Side-chain replacements in a minibinder designed against ribosomal protein bS1

The target was small ribosomal subunit protein bS1 from Pseudomonadota, possibly only part of the full protein: MINDLREGQIVDGVVKRIKRYGAFIDLGGLDGLLHITNMSYKRLKHPGEAVKVGDVVRVQILQIDNEFHRLWLGMKQLECDPWERASSRYPIGGKVRGVVTGVTKYGAFVELESGIEGLAHVADMNWSKHFADLSEIVSNFQEVAVVVLQVDTDKRRIRLALCSDG

The starting design was an 86-residue minibinder: GESEDEELIDAIARLQYFFNRYRDGGDDDDDDDDEDDLRFFFLQDPEFISYFREAESFYSNPDFSEKFPEAKKDFDFFYAFVFPNR

Modelled complex:
């Protein structure tokens, strides 16, 4: 059973239980944890967006932790990684449209495509303009135009500047 | 420099985004839950760890604490979450 499993192996399992941080997958008498960050390149709010209890899922064994008797699983590792083409799709200086997925006091997160988000820093905005916080300018789910300032595929980060379209 | 300032603010912004998103996403409510589960979740997220360690390395230089006191306050909050006994 567990002695027959190896890291990197691809197996089928059944979704047994869903928690906010991931799903427990029954691999035939052994349970593994499919962490939410390993379910999809799209940033999920809850594992239920990707799986449901009773689903048969194909997963890769990412890590076997014998100390805690845990198998760490992933689904997204079996998909094409959108970051492989990010530099060619989002060249520096390019103007693209995206959807705001989160607003913090430090900047707005903008989804450019499924699995790729960028950050428009507050520091890249004209701070001399009077506004109380970034939420007065942009809101979640708003479509915005941005300019690509930097792409770091190793860190999976894109830095953006919000455009005024003017 | 200015480039280092932007890197620090990027890391803090991403920590805040991660923290808010995961705290707000708990609708499955098993009762527990427990701070240990949530802490475990963050410690298994390599992006969170990367942002956290990046911000931590900047604050080894006290000049950044003086230059960005609000960001330091937010980082200290995240630090206390990760290491609640210190």
């Amino acid at each position: 059973m567990i002695n027959d499993l190896r890291e990197g192996q691809i197996v089928d399992g059944v979704v047994k239980r869903i928690k906010r941080y991931g799903a427990f997958i029954d691999l035939g008498g052994l349970d593994g944890l499919l962490h939410i960050t390993n379910m999809s390149y799209k940033r999920l709010k809850h594992p239920g967006e990707a799986v449901k209890v009773g689903d048969v899922v194909r997963v890769q064994i990412l890590q076997i932790d014998n100390e805690f008797h845990r198998l760490w699983l992933g689904m997204k590792q079996l998909e094409c990684d959108p970051w492989e083409r990010a530099s060619s799709r989002y060249p520096i200086g390019g103007k693209v449209r995206g959807v705001v997925t989160g607003v913090t006091k430090y900047g707005a997160f903008v989804e450019l495509e499924s699995g790729i988000e960028g950050l428009a820093h507050v520091a890249d905005m004209n701070w001399s303009k009077h506004f109380a916080d970034l939420s007065e300018i942009v809101s979640n789910f708003q479509e915005v135009a941005v300019v690509v300032l930097q792409v770091d595929t190793d860190k999976r980060r894109i830095r953006l500047a919000l455009c005024s379209d003017g | 420099g200015e480039s280092e300032d932007e890197e620090l603010i990027d890391a803090i912004a991403r920590l805040q985004y991660f923290f808010n998103r995961y705290r707000d996403g708990g609708d499955d409510d098993d009762d527990d839950d427990d701070e240990d589960d949530l802490r475990f979740f963050f410690l298994q997220d390599p992006e969170f760890i990367s942002y956290f360690r990046e911000a931590e390395s900047f604050y080894s230089n006290p000049d950044f604490s003086e230059k960005f006191p609000e960001a330091k306050k937010d980082f200290d909050f995240f630090y206390a979450f990760v290491f609640p006994n210190r």

The site lay largely on the target's strands and loops. Binder helix 1 crossed target Y106, F109, L119 and H121, a patch bordered by basic K105, R157 and R159, while helix 2 met a second patch around target Y21, H35 and W72. Binding was never measured; all structures and outcomes here came from a structure prediction model. Each design was made from, and compared with, the best one so far, called the parent.

The first design combined E6F and Q44L. Binder E6, in helix 1, formed a salt bridge with target R159 but lay near acidic D124; Q44, in helix 2, rested on target W72. The pair ranked about level with the parent and was dropped. F6 lay against target H121 and R159, and L44 stayed on W72. New packing may have offset the lost salt bridge, although neither replacement was tested alone.

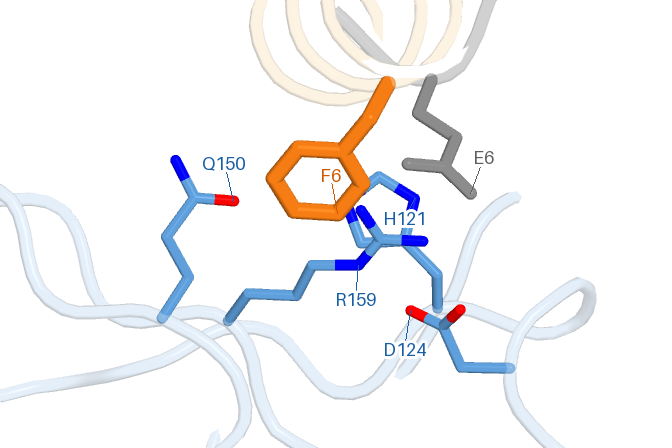
E6F beside target H121, D124 and R159, with the old side chain gray, the new one orange and target residues blue. Each close-up shows one of several predicted models, with close polar atoms joined by dashes; the text counts only contacts that most of the models share.

Q16M replaced a helix 1 glutamine that touched target T104 and Y106 and hydrogen-bonded to the K105 backbone. The ranking hardly moved, and the parent stayed. Methionine packed against all three residues, apparently an even trade for the hydrogen bond.

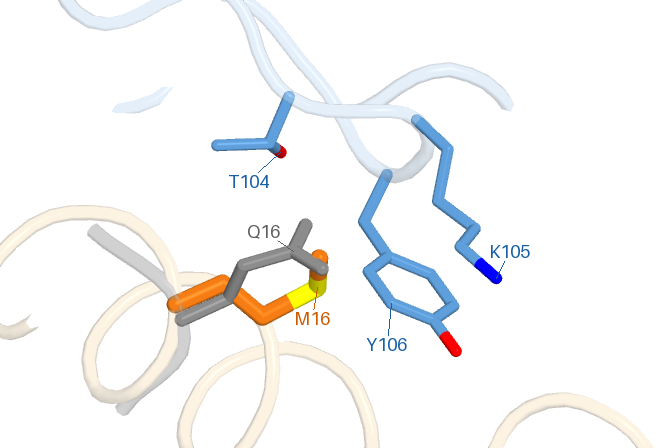
Q16M with target T104, K105 and Y106.

F41L altered helix 2, where phenylalanine contacted target Y21 and H35 and made a backbone hydrogen bond to H35. By the model, this design was more likely to bind, and it became the parent. L41 sat against target Y21 and I36, while binder F40 gained contact with target Y21 and L33, and binder Q44 with target H35. The smaller hydrophobic side chain probably let its neighbours settle onto the patch.

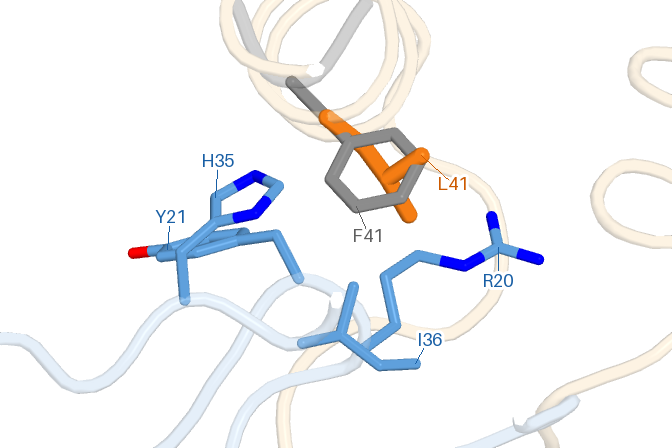
F41L with target R20, Y21, H35 and I36.

Q16E put a negative charge where the parent's glutamine lay against target T104 and Y106. It ranked better and was carried forward. E16 kept the T104 contact and hydrogen-bonded to the backbone of target K105. Since uncharged methionine had made little difference, attraction to that lysine was a plausible reason, though no salt bridge between them appeared.

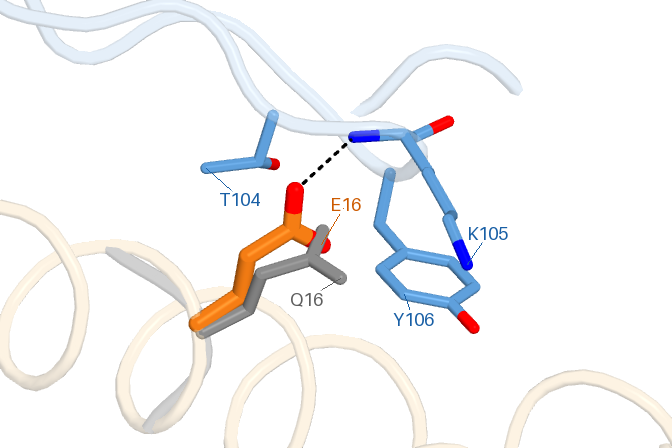
Q16E with target T104, K105 and Y106.

F40D exchanged a helix 2 ring lying against target Y21, L33 and W72 for a short acid. The design ranked far worse and was discarded. D40 found no stable partner, and the salt bridge from binder D37 to target K19 also disappeared. A carboxylate is costly to strip of water and presumably could not cover this nonpolar surface as the ring had.

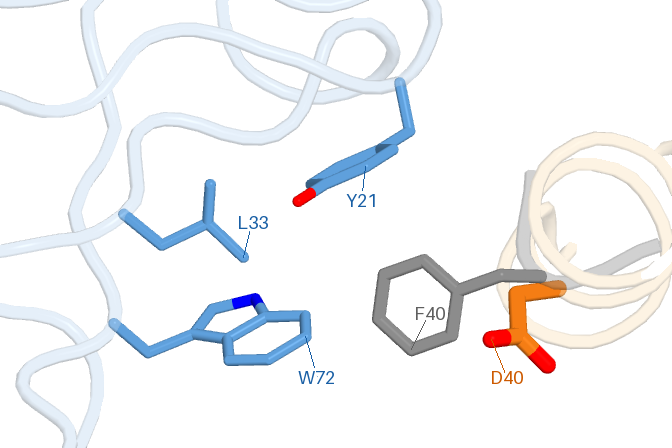
F40D with target Y21, L33 and W72.

In helix 1, R14Y replaced an arginine that lay across target F109, L119 and R157, close to the positive charge of R157. The model judged the result more likely to bind, making it the new parent. Tyrosine touched the same three residues, so it probably preserved the packing while relieving repulsion. Nearby, binder D10 switched its salt bridge from target R157 to R159.

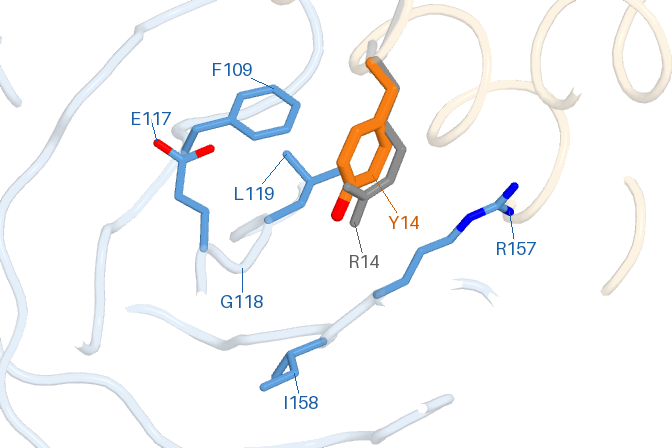
R14Y with target F109, E117, L119 and R157.

A13L enlarged a helix 1 alanine tucked against target Y106, F109 and L119. This design was far less likely to bind, by the model, and alanine was retained. Leucine reached the same residues, but binder I12 lost contact with target Y106, and binder E16 with target T104. The extra bulk may have levered the helix out of its close fit.

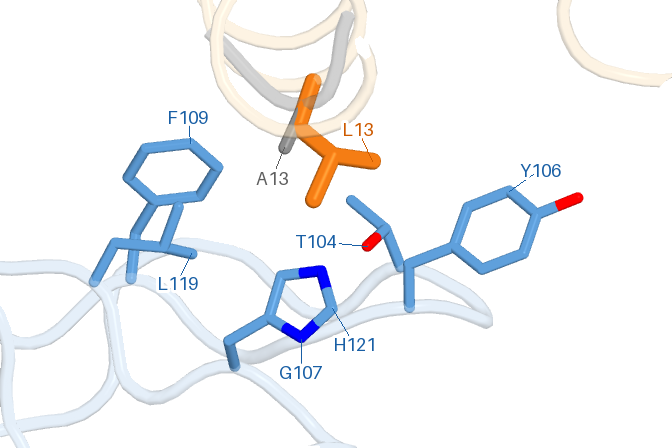
A13L with target T104, Y106, F109 and L119.

E2K reversed a charge in the binder's N-terminal loop, which had no lasting contact with the target. The ranking was essentially unchanged, so the parent stood. Lysine also found no partner, probably being too distant to matter.

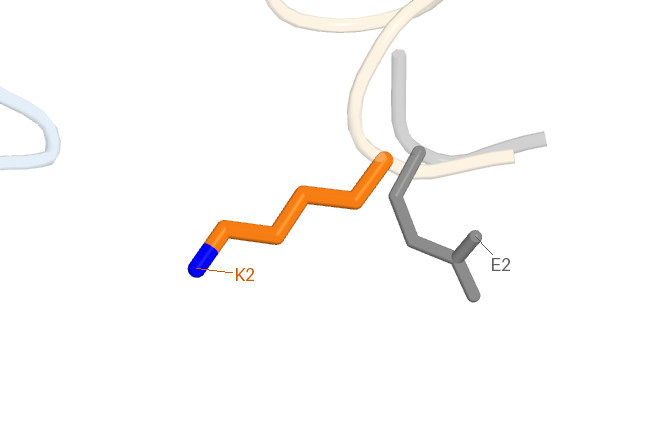
E2K, with no target residue near enough to draw.

D10T and R23G came together in helix 1. D10 had touched target L119 and formed a salt bridge with R159, while the R23 backbone hydrogen-bonded to target R20. The design ranked better, and both replacements were kept. T10 hydrogen-bonded to target H121 and lay against R157, whereas G23 only grazed target R20. Binder E7 gained salt bridges to target K155 and R157 as binder E54 lost its bridge to R157. A better fit at position 10 or less positive charge near target R20 could have helped, but the contributions could not be separated.

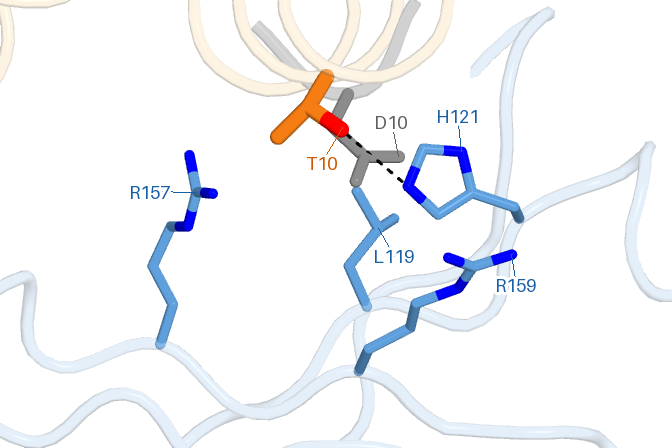
D10T with target L119, H121, R157 and R159.

I9L changed the branching of a helix 1 side chain resting on target Y106. It ranked alongside the parent and was not adopted. Leucine kept that contact and added target H121, suggesting that either hydrophobic shape sufficed.

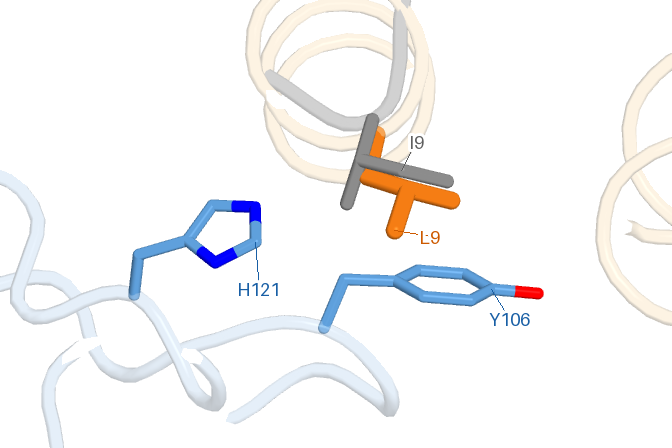
I9L with target Y106 and H121.

A13F placed an aromatic ring where the parent's alanine met target F109. The design ranked far worse and was set aside. The model could not place this binder with confidence, so its contacts could not be interpreted. Together with A13L, the result suggested that position 13 had little room for a large side chain.

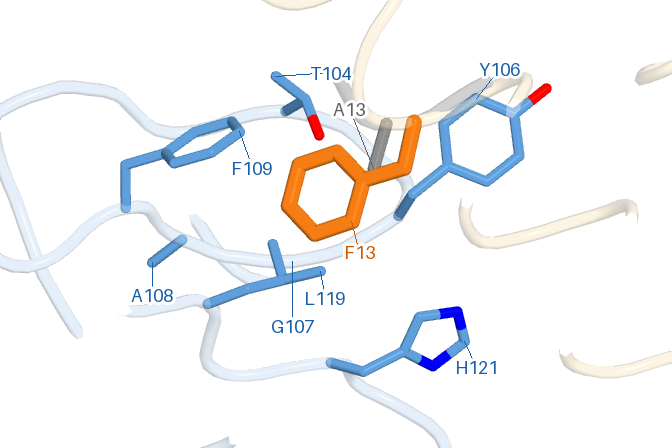
A13F with target Y106, F109, L119 and H121.

In helix 3, Y51N replaced a tyrosine hydrogen-bonded to target R157. By the model, binding was about as likely as before, and the parent was retained. Asparagine also bonded to R157, so the aromatic ring appeared dispensable.

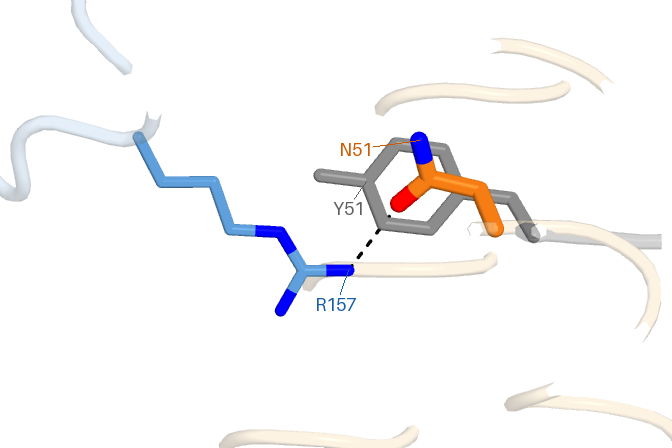
Y51N with target R157.

D32E lengthened a side chain in the binder's acidic loop that had no regular target partner. The design ranked about the same and was not kept. Glutamate preserved the charge and likewise stayed unengaged, which probably explained the result.

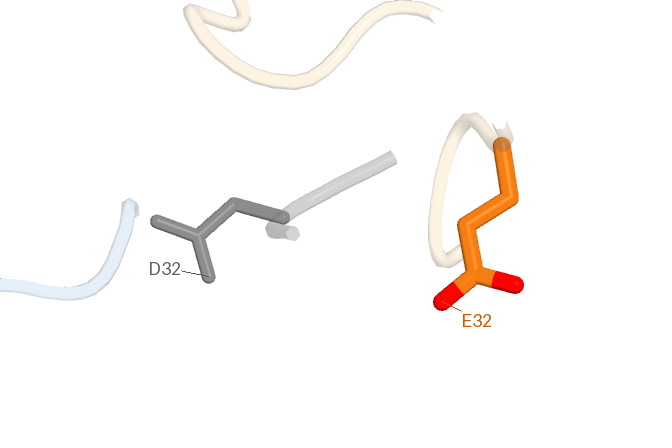
D32E, with the old binder laid onto the new pose and no target residue near enough to draw.

R21Q was paired with D29E. Binder R21, in helix 1, hydrogen-bonded to the backbones of target R43 and T101 and leaned on R43 and K45; binder D29, in the loop, made no steady contact. Neither a gain nor a loss in ranking was evident, and the parent stayed. Q21 only brushed those target residues, and E29 remained free. The contacts did not explain why losing the hydrogen bonds cost so little.

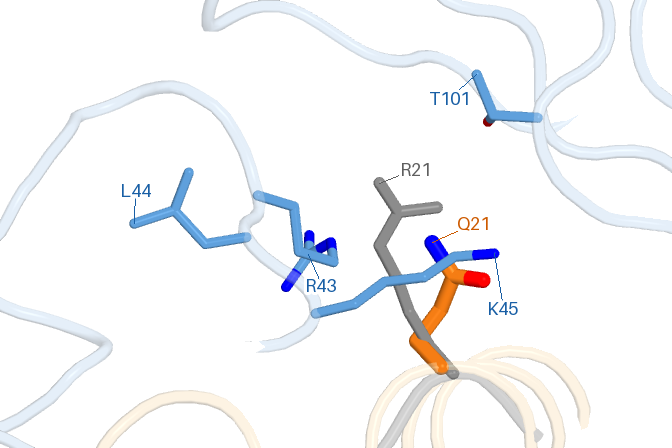
R21Q with target R43, L44, K45 and T101.

S3E added an acid at the start of helix 1, where serine had no consistent target contact. It ranked level with the parent and was dropped. E3 made no stable contact either, suggesting that extra negative charge did little without a nearby partner.

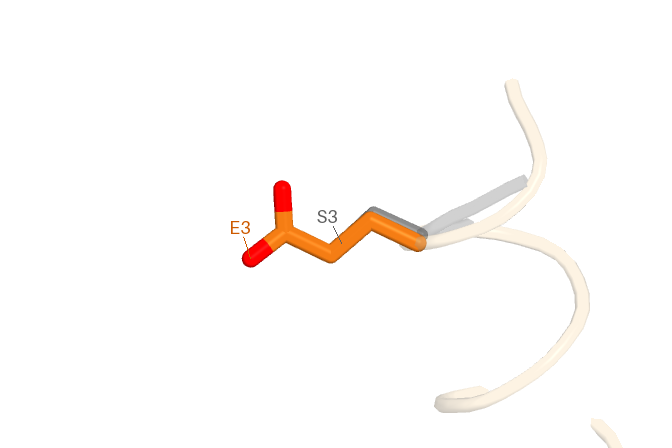
S3E, with no target residue near enough to draw.

Y22I in helix 1 accompanied D37E in helix 2. The Y22 backbone had hydrogen-bonded to target R20, while D37 formed a salt bridge with target K19 and touched R20 and Y21. The model found this design less likely to bind, and neither replacement was retained. I22 made only glancing contacts; E37 held on to target K19 and Y21 but not R20. Binder Y51 also lost its bond to target R157. A looser fit around target R20 may have been responsible, but neither replacement could be singled out.

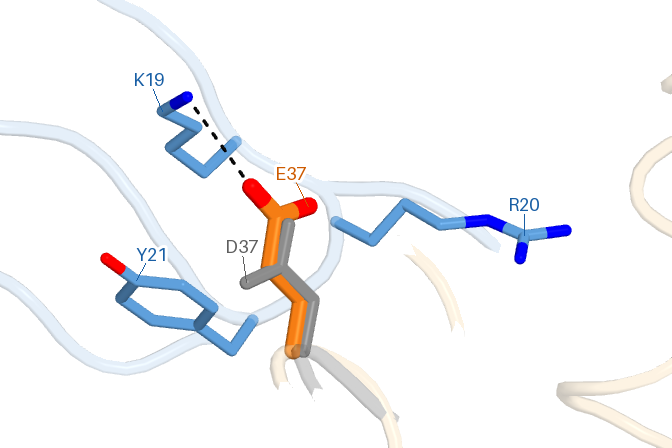
D37E with target K19, R20 and Y21.

L41G was combined with E70D. In the parent, L41 lay against target Y21 and I36 and made a backbone hydrogen bond to H35, while E70, in helix 5, scarcely reached target Y106. The design ranked far worse and was discarded. G41 kept only the backbone bond, D70 remained marginal, and binder D37 lost its salt bridge to target K19. Lost packing and glycine's tendency to destabilize helices offered a likely explanation, although an effect of E70D was not excluded.

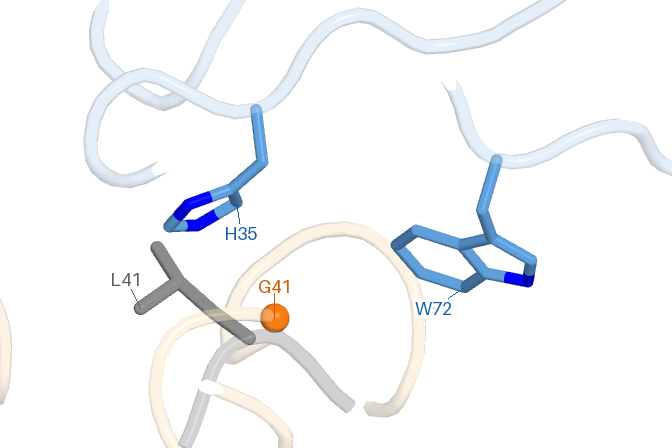
L41G with target H35 and W72, the old binder laid onto the new pose.

The best design carried D10T, R14Y, Q16E, R23G and F41L, ranked far better than the start, and had a confidently predicted interface: GESEDEELITAIAYLEYFFNRYGDGGDDDDDDDDEDDLRFLFLQDPEFISYFREAESFYSNPDFSEKFPEAKKDFDFFYAFVFPNR

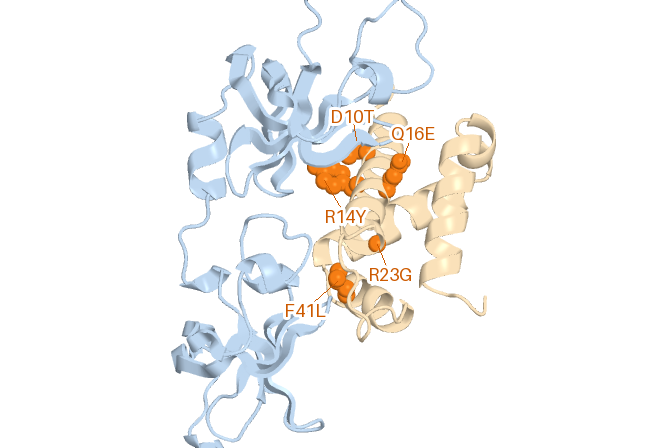
The final complex, with the target pale blue, the binder pale orange and side chains that differ from the start as orange spheres.

Overall, the predictions favored close packing by two helices, with charges suited to the target's basic surroundings. On helix 1, that meant a small alanine at 13 against target F109, an uncharged aromatic residue at 14 beside target R157, and glutamate at 16 near target K105. Position 9 accepted isoleucine or leucine, and T10 and G23 were favored as a pair. Binder Y17, bonded to target T101 and E117, and binder D74, bonded to target K105 and Y106, also sat in the interface but were never varied.

On helix 2, the predictions favored hydrophobic cover for target Y21, L33, I36 and W72, with phenylalanine at 40 and the more compact leucine at 41. Replacements away from the interface offered little. The changes to avoid, by the model, were bulk at 13, a positive charge at 14, an acid at 40 and, on the less certain evidence of paired replacements, glycine at 41 or Y22I together with D37E.